A single tryptophan stands out in the sequence of this target, next to a methionine in one of its helices. The target is an Acb2/Tad1 hairpin domain-containing protein from the Terrabacteria group, possibly just one domain of it, and the binder was a 122-residue nanobody.

Target sequence: MSKETIARNFTYHKPTDEQDSLYQSIRAKGRELAELIEDKCPGSREKSLAMTKLEECVMWANASVARNISEGDAS

Starting nanobody: QVQLQESGGGLVQAGGSLRLSCAASGNIISISINGWYRQAPGKEREFVAGIARSGFTEYADSVKGRFTISRDNAKNTVYLQMNSLKPEDTAVYYCAVFIPDPEDKFYTYHYWGQGTQVTVSS

Every structure and every effect on binding described here came from computation, not from an experiment. Each round mutated the incumbent, meaning the best binder so far. Residues are numbered sequentially along each chain, without an antibody numbering scheme.

## Round 1

Thr108Gln + Tyr111Asp changed two residues in the binder's CDR3 loop. The starting design had no reliable placement on the target, so neither had known partners. With this pair, the binder likely ranked below the incumbent. The variant could not be placed either, leaving no contacts to explain the drop.

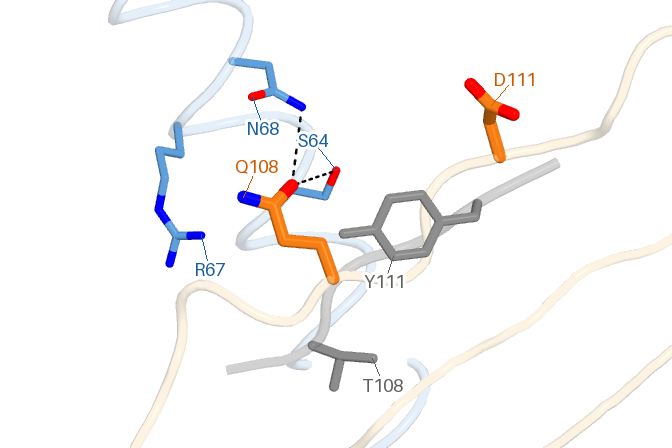
Thr108Gln + Tyr111Asp near target Ser64, Arg67 and Asn68, with the old binder laid onto the new pose; old side chains are gray, new ones orange and target residues blue. In every panel, a dashed line is a polar contact in that particular model; the discussion ignores those that don't recur across predictions.

## Round 2

Phe98Ile swapped an aromatic CDR3 residue, with no established contacts, for a branched aliphatic one. Engineered into the incumbent, it was predicted to preserve binding. The pose remained uncertain, so the tie said little about the position, and the starting design stayed.

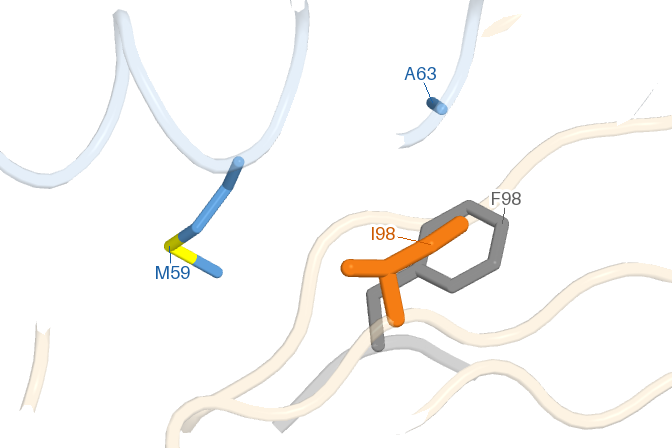
Phe98Ile with target Met59 and Ala63.

## Round 3

Pro100Phe replaced a CDR3 proline whose partners were likewise unknown. When it was introduced, the modelled complex was weaker. Proline restricts the backbone and may have helped shape the loop, but no dependable pose emerged to support that idea.

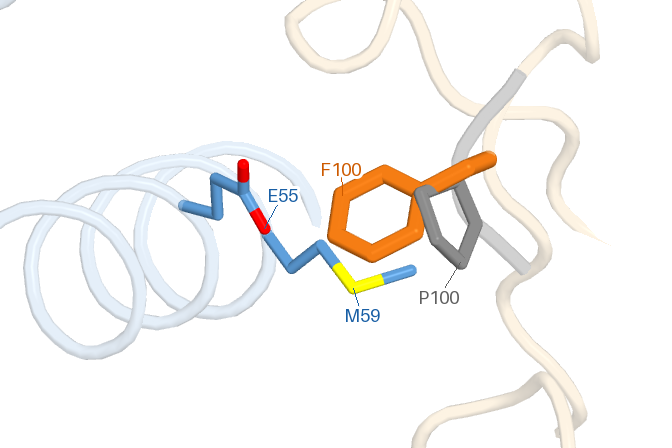
Pro100Phe with target Glu55 and Met59.

## Round 4

Ser32Leu + Asp104Asn made a CDR1 position hydrophobic and removed a negative charge from CDR3, neither with assignable contacts. The bottom line was poorer predicted binding. Still without a trustworthy pose, the loss could not be traced to either mutation.

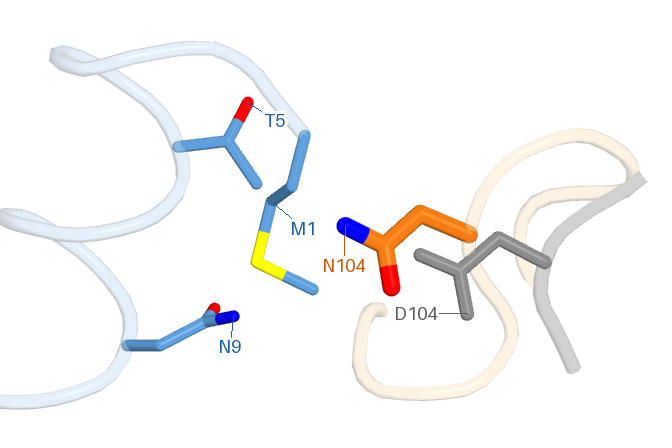
Asp104Asn near target Met1, Thr5 and Asn9, with the old binder laid onto the new pose.

## Round 5

Ile31Arg + Thr108Asn changed CDR1 and CDR3 of the still unplaced starting design. With both applied, binding was presumably enhanced, and the variant became the incumbent.

A credible pose now appeared. The binder's Arg31 only grazed target Met59, while Asn108 lay against Met59 and Asn62 and hydrogen-bonded to the latter. Asn108 had the fuller contacts, but the pair shared the credit.

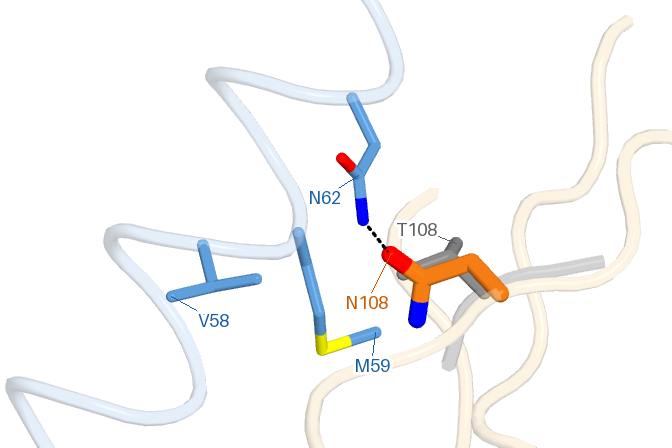
Thr108Asn with target Val58, Met59 and Asn62.

## Round 6

Ala52Arg + Asp104Tyr came next. Ala52, in CDR2, brushed target Glu56 and Trp60, and Asp104 formed salt bridges with target Arg27 and Arg31. With these mutations, the binder likely ranked far below the incumbent.

The pose became unreliable. Tyrosine could not supply the charge for those salt bridges, and arginine may have fitted poorly in alanine's place; either could have been responsible.

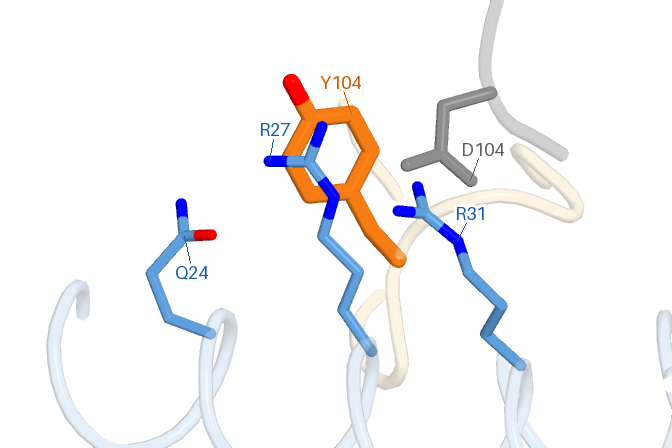
Asp104Tyr near target Gln24, Arg27 and Arg31, with the variant laid onto the earlier design's pose.

## Round 7

Gly50Thr + Tyr107Ala altered a CDR2 glycine that lightly touched target Trp60 and a CDR3 tyrosine resting against target Tyr23 and Arg27. Engineered into the incumbent, the pair was predicted to loosen binding greatly.

No convincing placement survived. Threonine may have crowded the tryptophan, or alanine may have left a gap where the ring had been.

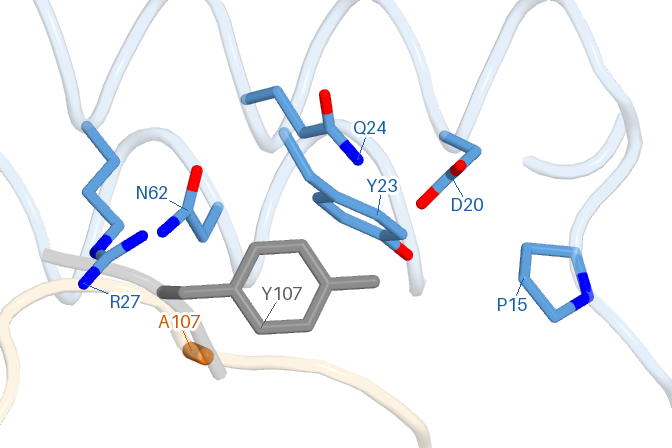
Tyr107Ala with target residues including Tyr23, Gln24 and Arg27.

## Round 8

Phe106Asn changed a CDR3 ring nestled among target Arg27, Gly30, Arg31, Ala34, Leu54, Glu55 and Val58. When it was introduced, the computed complex was much weaker.

The variant had no dependable pose. Small target residues such as glycine and alanine leave a hollow on a helix, here bordered by leucine and valine. A short polar amide probably could neither fill it nor match its hydrophobic lining.

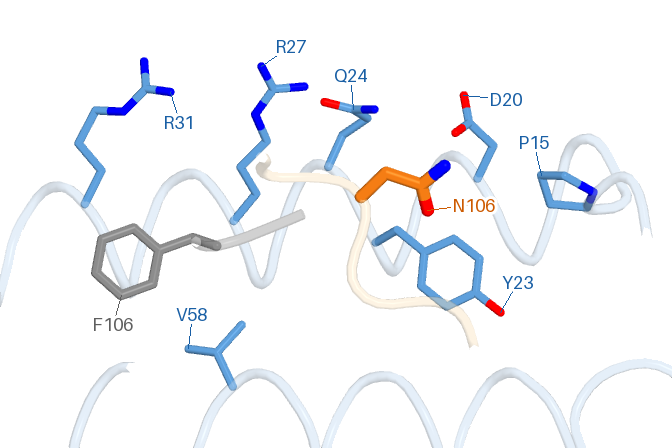
Phe106Asn near target Tyr23, Arg27, Arg31 and Val58, with the variant laid onto the earlier design's pose.

## Round 9

Ser32Arg + Phe106Gly removed that same ring and enlarged a CDR1 serine that just reached target Met59. The bottom line was far poorer predicted binding.

The pose was again lost. An emptied hollow would fit the previous round, although the arginine may have contributed.

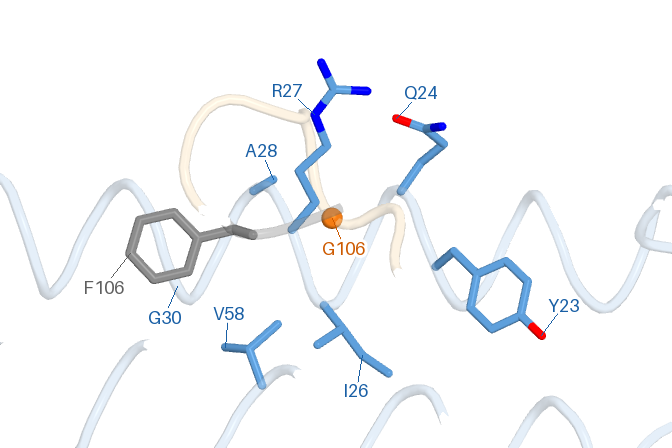
Phe106Gly near target Arg27, Gly30 and Val58, with the variant laid onto the earlier design's pose.

## Round 10

Asn108Ile replaced the CDR3 amide that contacted target Met59 and hydrogen-bonded to Asn62. With it applied, binding was presumably enhanced, giving a new incumbent.

Ile108 gave up the hydrogen bond but kept both neighbours and added target Val58. A hydrophobic side chain probably suited the valine and methionine better. Meanwhile, the binder's His110 picked up a hydrogen bond to Asn62, and its Phe98 reached target Ala66. The gain came even though Asp104 lost target Arg27 and Tyr111 lost target Tyr12.

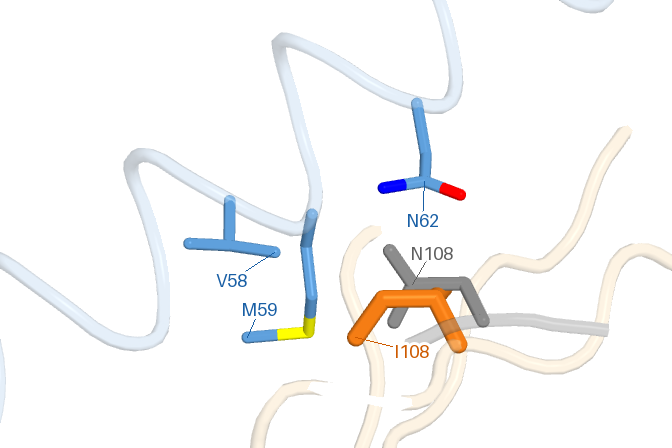
Asn108Ile with target Val58, Met59 and Asn62.

## Round 11

Ile33Leu moved the branch point of a CDR1 side chain lying against target Met59 and Trp60. With it, the binder likely ranked above the incumbent, which it replaced.

Leu33 kept the same partners, but its shape may have let the neighbouring parts settle differently. Framework Phe47 gained contact with Trp60, and CDR2 Ser54 formed hydrogen bonds with target Glu56. In exchange, the binder's Arg53 lost Glu56 and Met59, and its Val2 lost a backbone hydrogen bond to target Thr11.

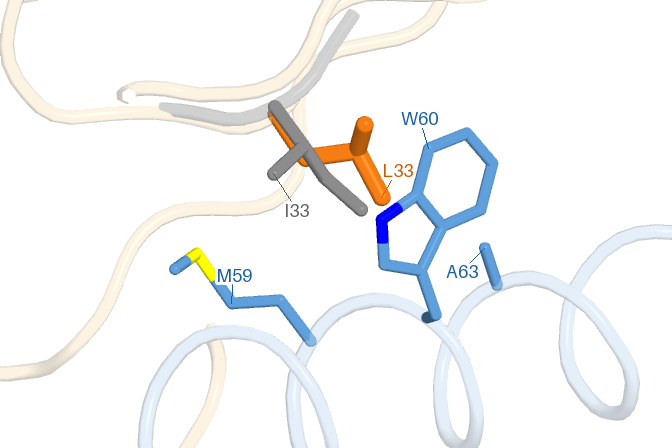
Ile33Leu with target Met59, Trp60 and Ala63.

## Round 12

Phe98Leu revisited a CDR3 ring that now covered target Ala63 and Ala66. Engineered into the incumbent, it was predicted to loosen binding sharply.

Leu98 touched target Asn62 and Ala63 but missed Ala66. The binder's Ser54 lost its backbone hydrogen bond to target Glu56, though His110 gained a hydrogen bond to target Tyr23. In this pose, a flat ring seemed to cover the alanines better.

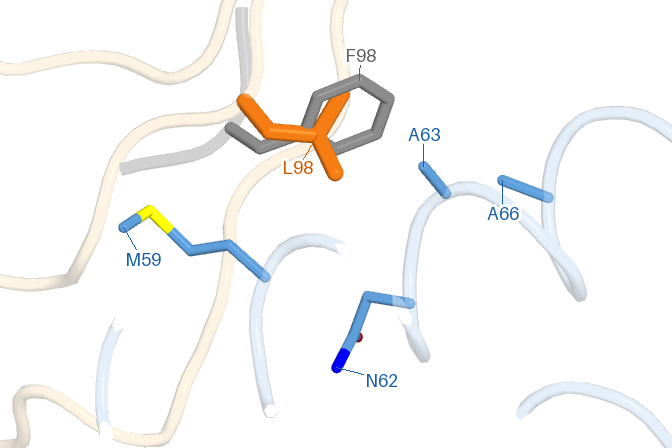
Phe98Leu with target Met59, Asn62, Ala63 and Ala66.

## Round 13

Phe98Val put a still smaller residue in place of the ring over those target alanines. When it was introduced, the modelled complex was far weaker.

The binder could no longer be placed reliably, suggesting that hydrophobicity without sufficient reach was not enough. Isoleucine had been tolerated in round 2, but that design had no established interface to lose.

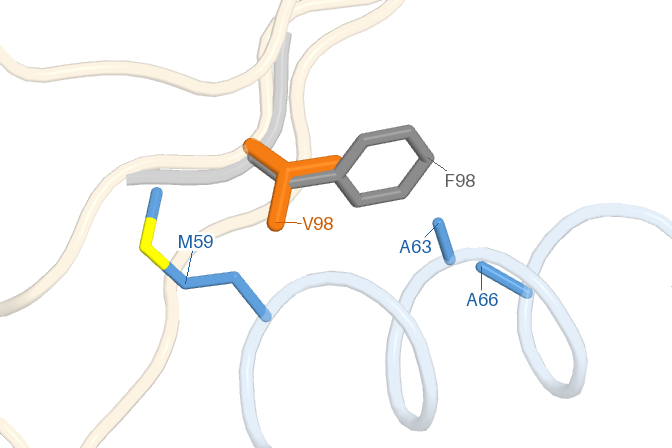
Phe98Val with target Met59, Ala63 and Ala66.

## Round 14

Ile108Thr + His110Phe changed two CDR3 residues. Ile108 contacted target Val58, Met59 and Asn62, while His110 touched target Tyr23 and Ala66 and hydrogen-bonded to Asn62. The bottom line was much poorer predicted binding.

No credible pose remained. Threonine offered less hydrophobic surface and phenylalanine could not make the hydrogen bond, so both were plausible causes.

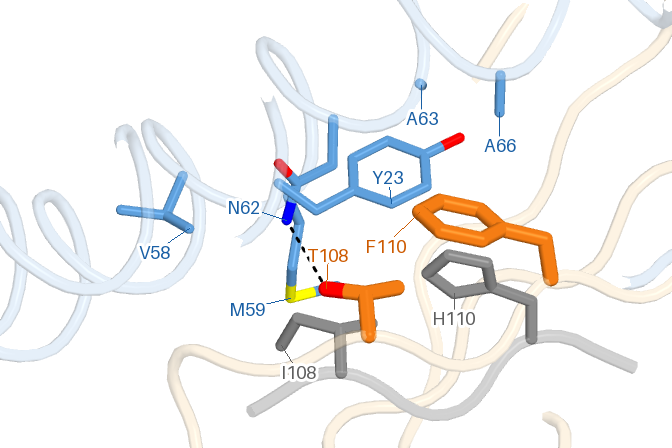
Ile108Thr + His110Phe with target residues including Tyr23, Val58, Met59 and Asn62.

## Round 15

Ile99Leu + His110Lys altered that same histidine, along with a CDR3 isoleucine that had no consistent target contact. With both applied, binding was presumably enhanced, and both were carried forward.

Lys110 let go of target Ala66 but kept Tyr23 and the hydrogen bond to Asn62. The binder's Asp104 regained its salt bridge with target Arg27. Lysine's long chain and terminal amine may have suited the ring and amide there. Leu99 made no lasting contact, but could have helped by shaping the loop.

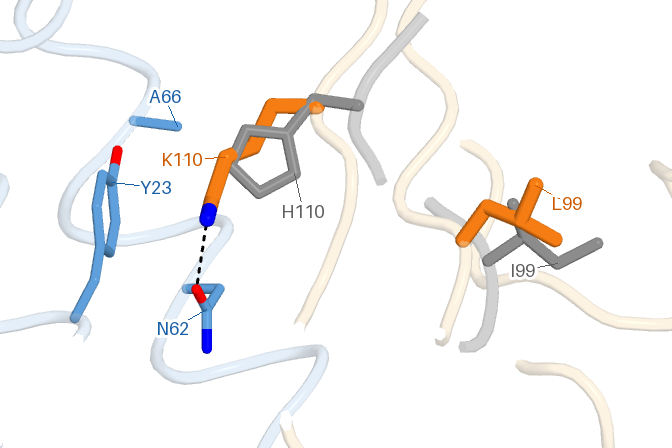
Ile99Leu + His110Lys with target Tyr23, Asn62 and Ala66.

## Round 16

Lys110Thr shortened the CDR3 side chain spanning target Tyr23 and Asn62. With it, the binder likely ranked below the incumbent.

Thr110 touched only target Ala66, and the salt bridge from Asp104 to target Arg27 disappeared again. The position seemed to need a hydrogen-bond donor with enough length to reach Asn62.

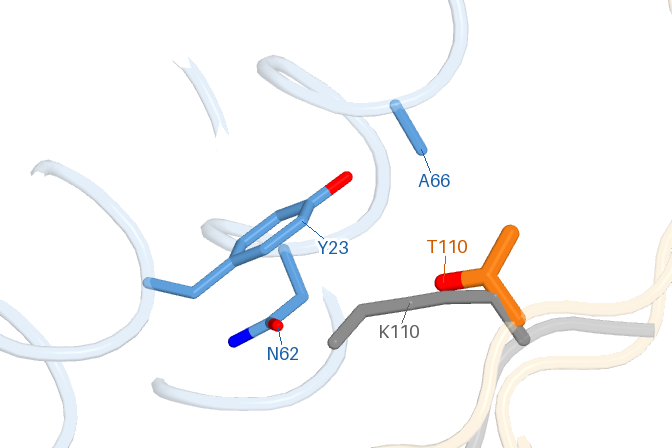
Lys110Thr with target Tyr23, Asn62 and Ala66.

## Round 17

Ala52Gln + Lys105Arg changed the CDR2 alanine skimming target Glu56 and Trp60, and a CDR3 lysine lying against target Glu55. Engineered into the incumbent, the pair was predicted to preserve binding, and it was not kept.

Gln52 contacted both neighbours more fully and hydrogen-bonded to Trp60, while Arg105 formed salt bridges with target Glu38 and Glu55. The binder's Arg53 and Glu58 also gained contacts, though its Arg45 lost a backbone hydrogen bond to target Arg67. The added contacts brought no clear benefit, perhaps because polar groups must shed water to pair.

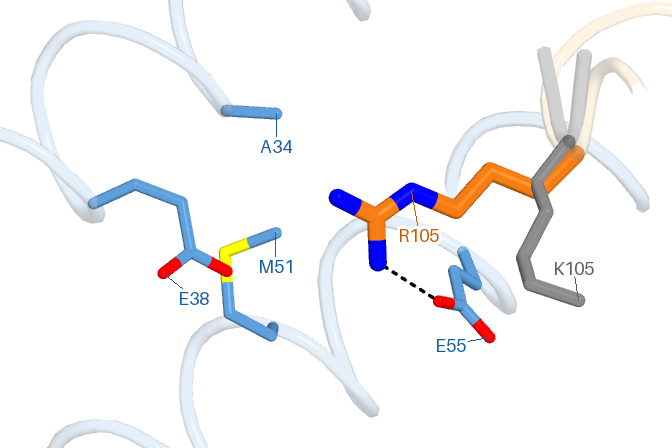
Lys105Arg with target Ala34, Glu38, Met51 and Glu55.

## Round 18

Leu33Gly + Asp104Tyr removed the CDR1 side chain against target Met59 and Trp60, and the CDR3 charge paired with target Arg27 and Arg31. When these were introduced, the computed complex was much weaker.

The placement became uncertain. Losing hydrophobic contact or losing the salt bridges could each explain this; Asp104 was never mutated alone.

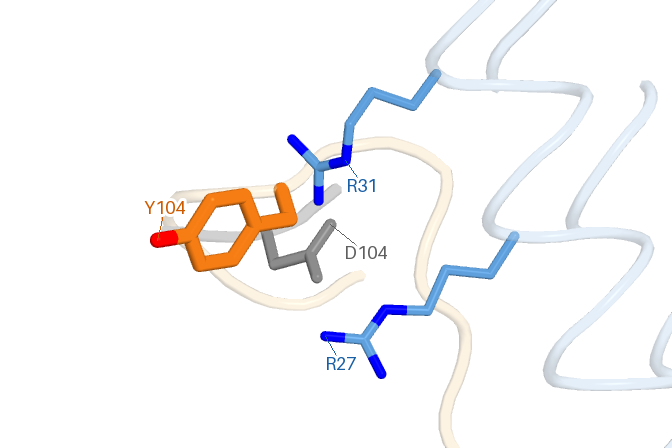
Asp104Tyr near target Arg27 and Arg31, with the variant laid onto the earlier design's pose.

## Round 19

Ala52Lys lengthened the CDR2 residue at the edge of target Glu56 and Trp60. The bottom line was far poorer predicted binding.

Despite the nearby glutamate, no reliable pose was found. Neutral glutamine had been accommodated, whereas both variants with a long cationic residue here fared badly. Size alone therefore seemed an unlikely cause, and a poorly accommodated positive charge more plausible.

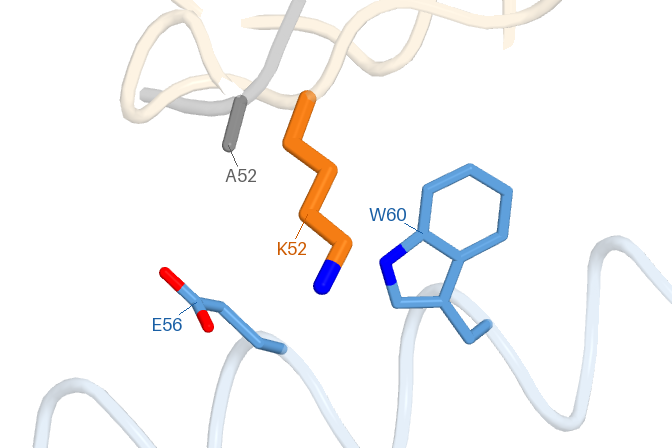
Ala52Lys with target Glu56 and Trp60.

## What the predictions favor

The best design was the one from round 15, carrying Ile31Arg + Ile33Leu + Ile99Leu + Thr108Ile + His110Lys. Its predicted binding ranked far above that of the start, although its modelled interface was only moderately confident.

Final nanobody: QVQLQESGGGLVQAGGSLRLSCAASGNIISRSLNGWYRQAPGKEREFVAGIARSGFTEYADSVKGRFTISRDNAKNTVYLQMNSLKPEDTAVYYCAVFLPDPEDKFYIYKYWGQGTQVTVSS

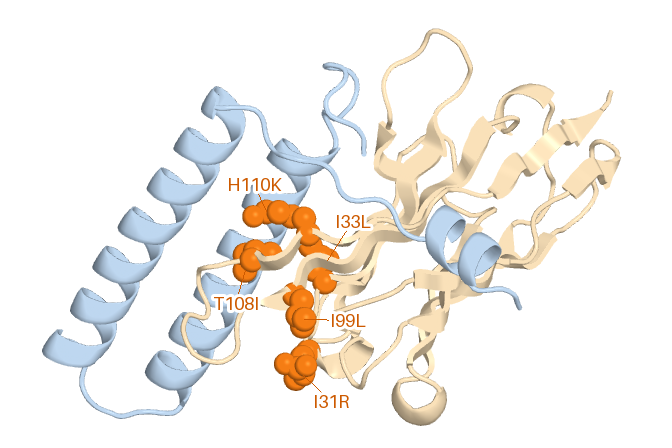
The whole final complex, with the target pale blue, the binder pale orange and the side chains that differ from the start as orange spheres.

In the model, CDR3 carried much of the interface. The predictions favored phenylalanine at binder position 106, in the hollow around target Gly30, Ala34, Leu54 and Val58, and another at 98, over target Ala63. They preferred aliphatic residues on the neighbouring hydrophobic surface: isoleucine at 108 against Val58 and Met59, and leucine at 33 against Met59 and Trp60. Framework residues extended the contact, with Phe47 on target Trp60, Tyr37 on target Arg67, and Trp112 on target His13, Ala66, Arg67 and Ile69, but they were never varied.

Around this core, the predictions favored a long hydrogen-bond donor at 110 for target Asn62. They also supported keeping Asp104 opposite target Arg27 and Arg31, and Tyr107 against Arg27, though that evidence came only from paired mutations. They argued against shrinking the rings at 98 and 106, shortening the side chain at 110, or placing a long positive residue at 52.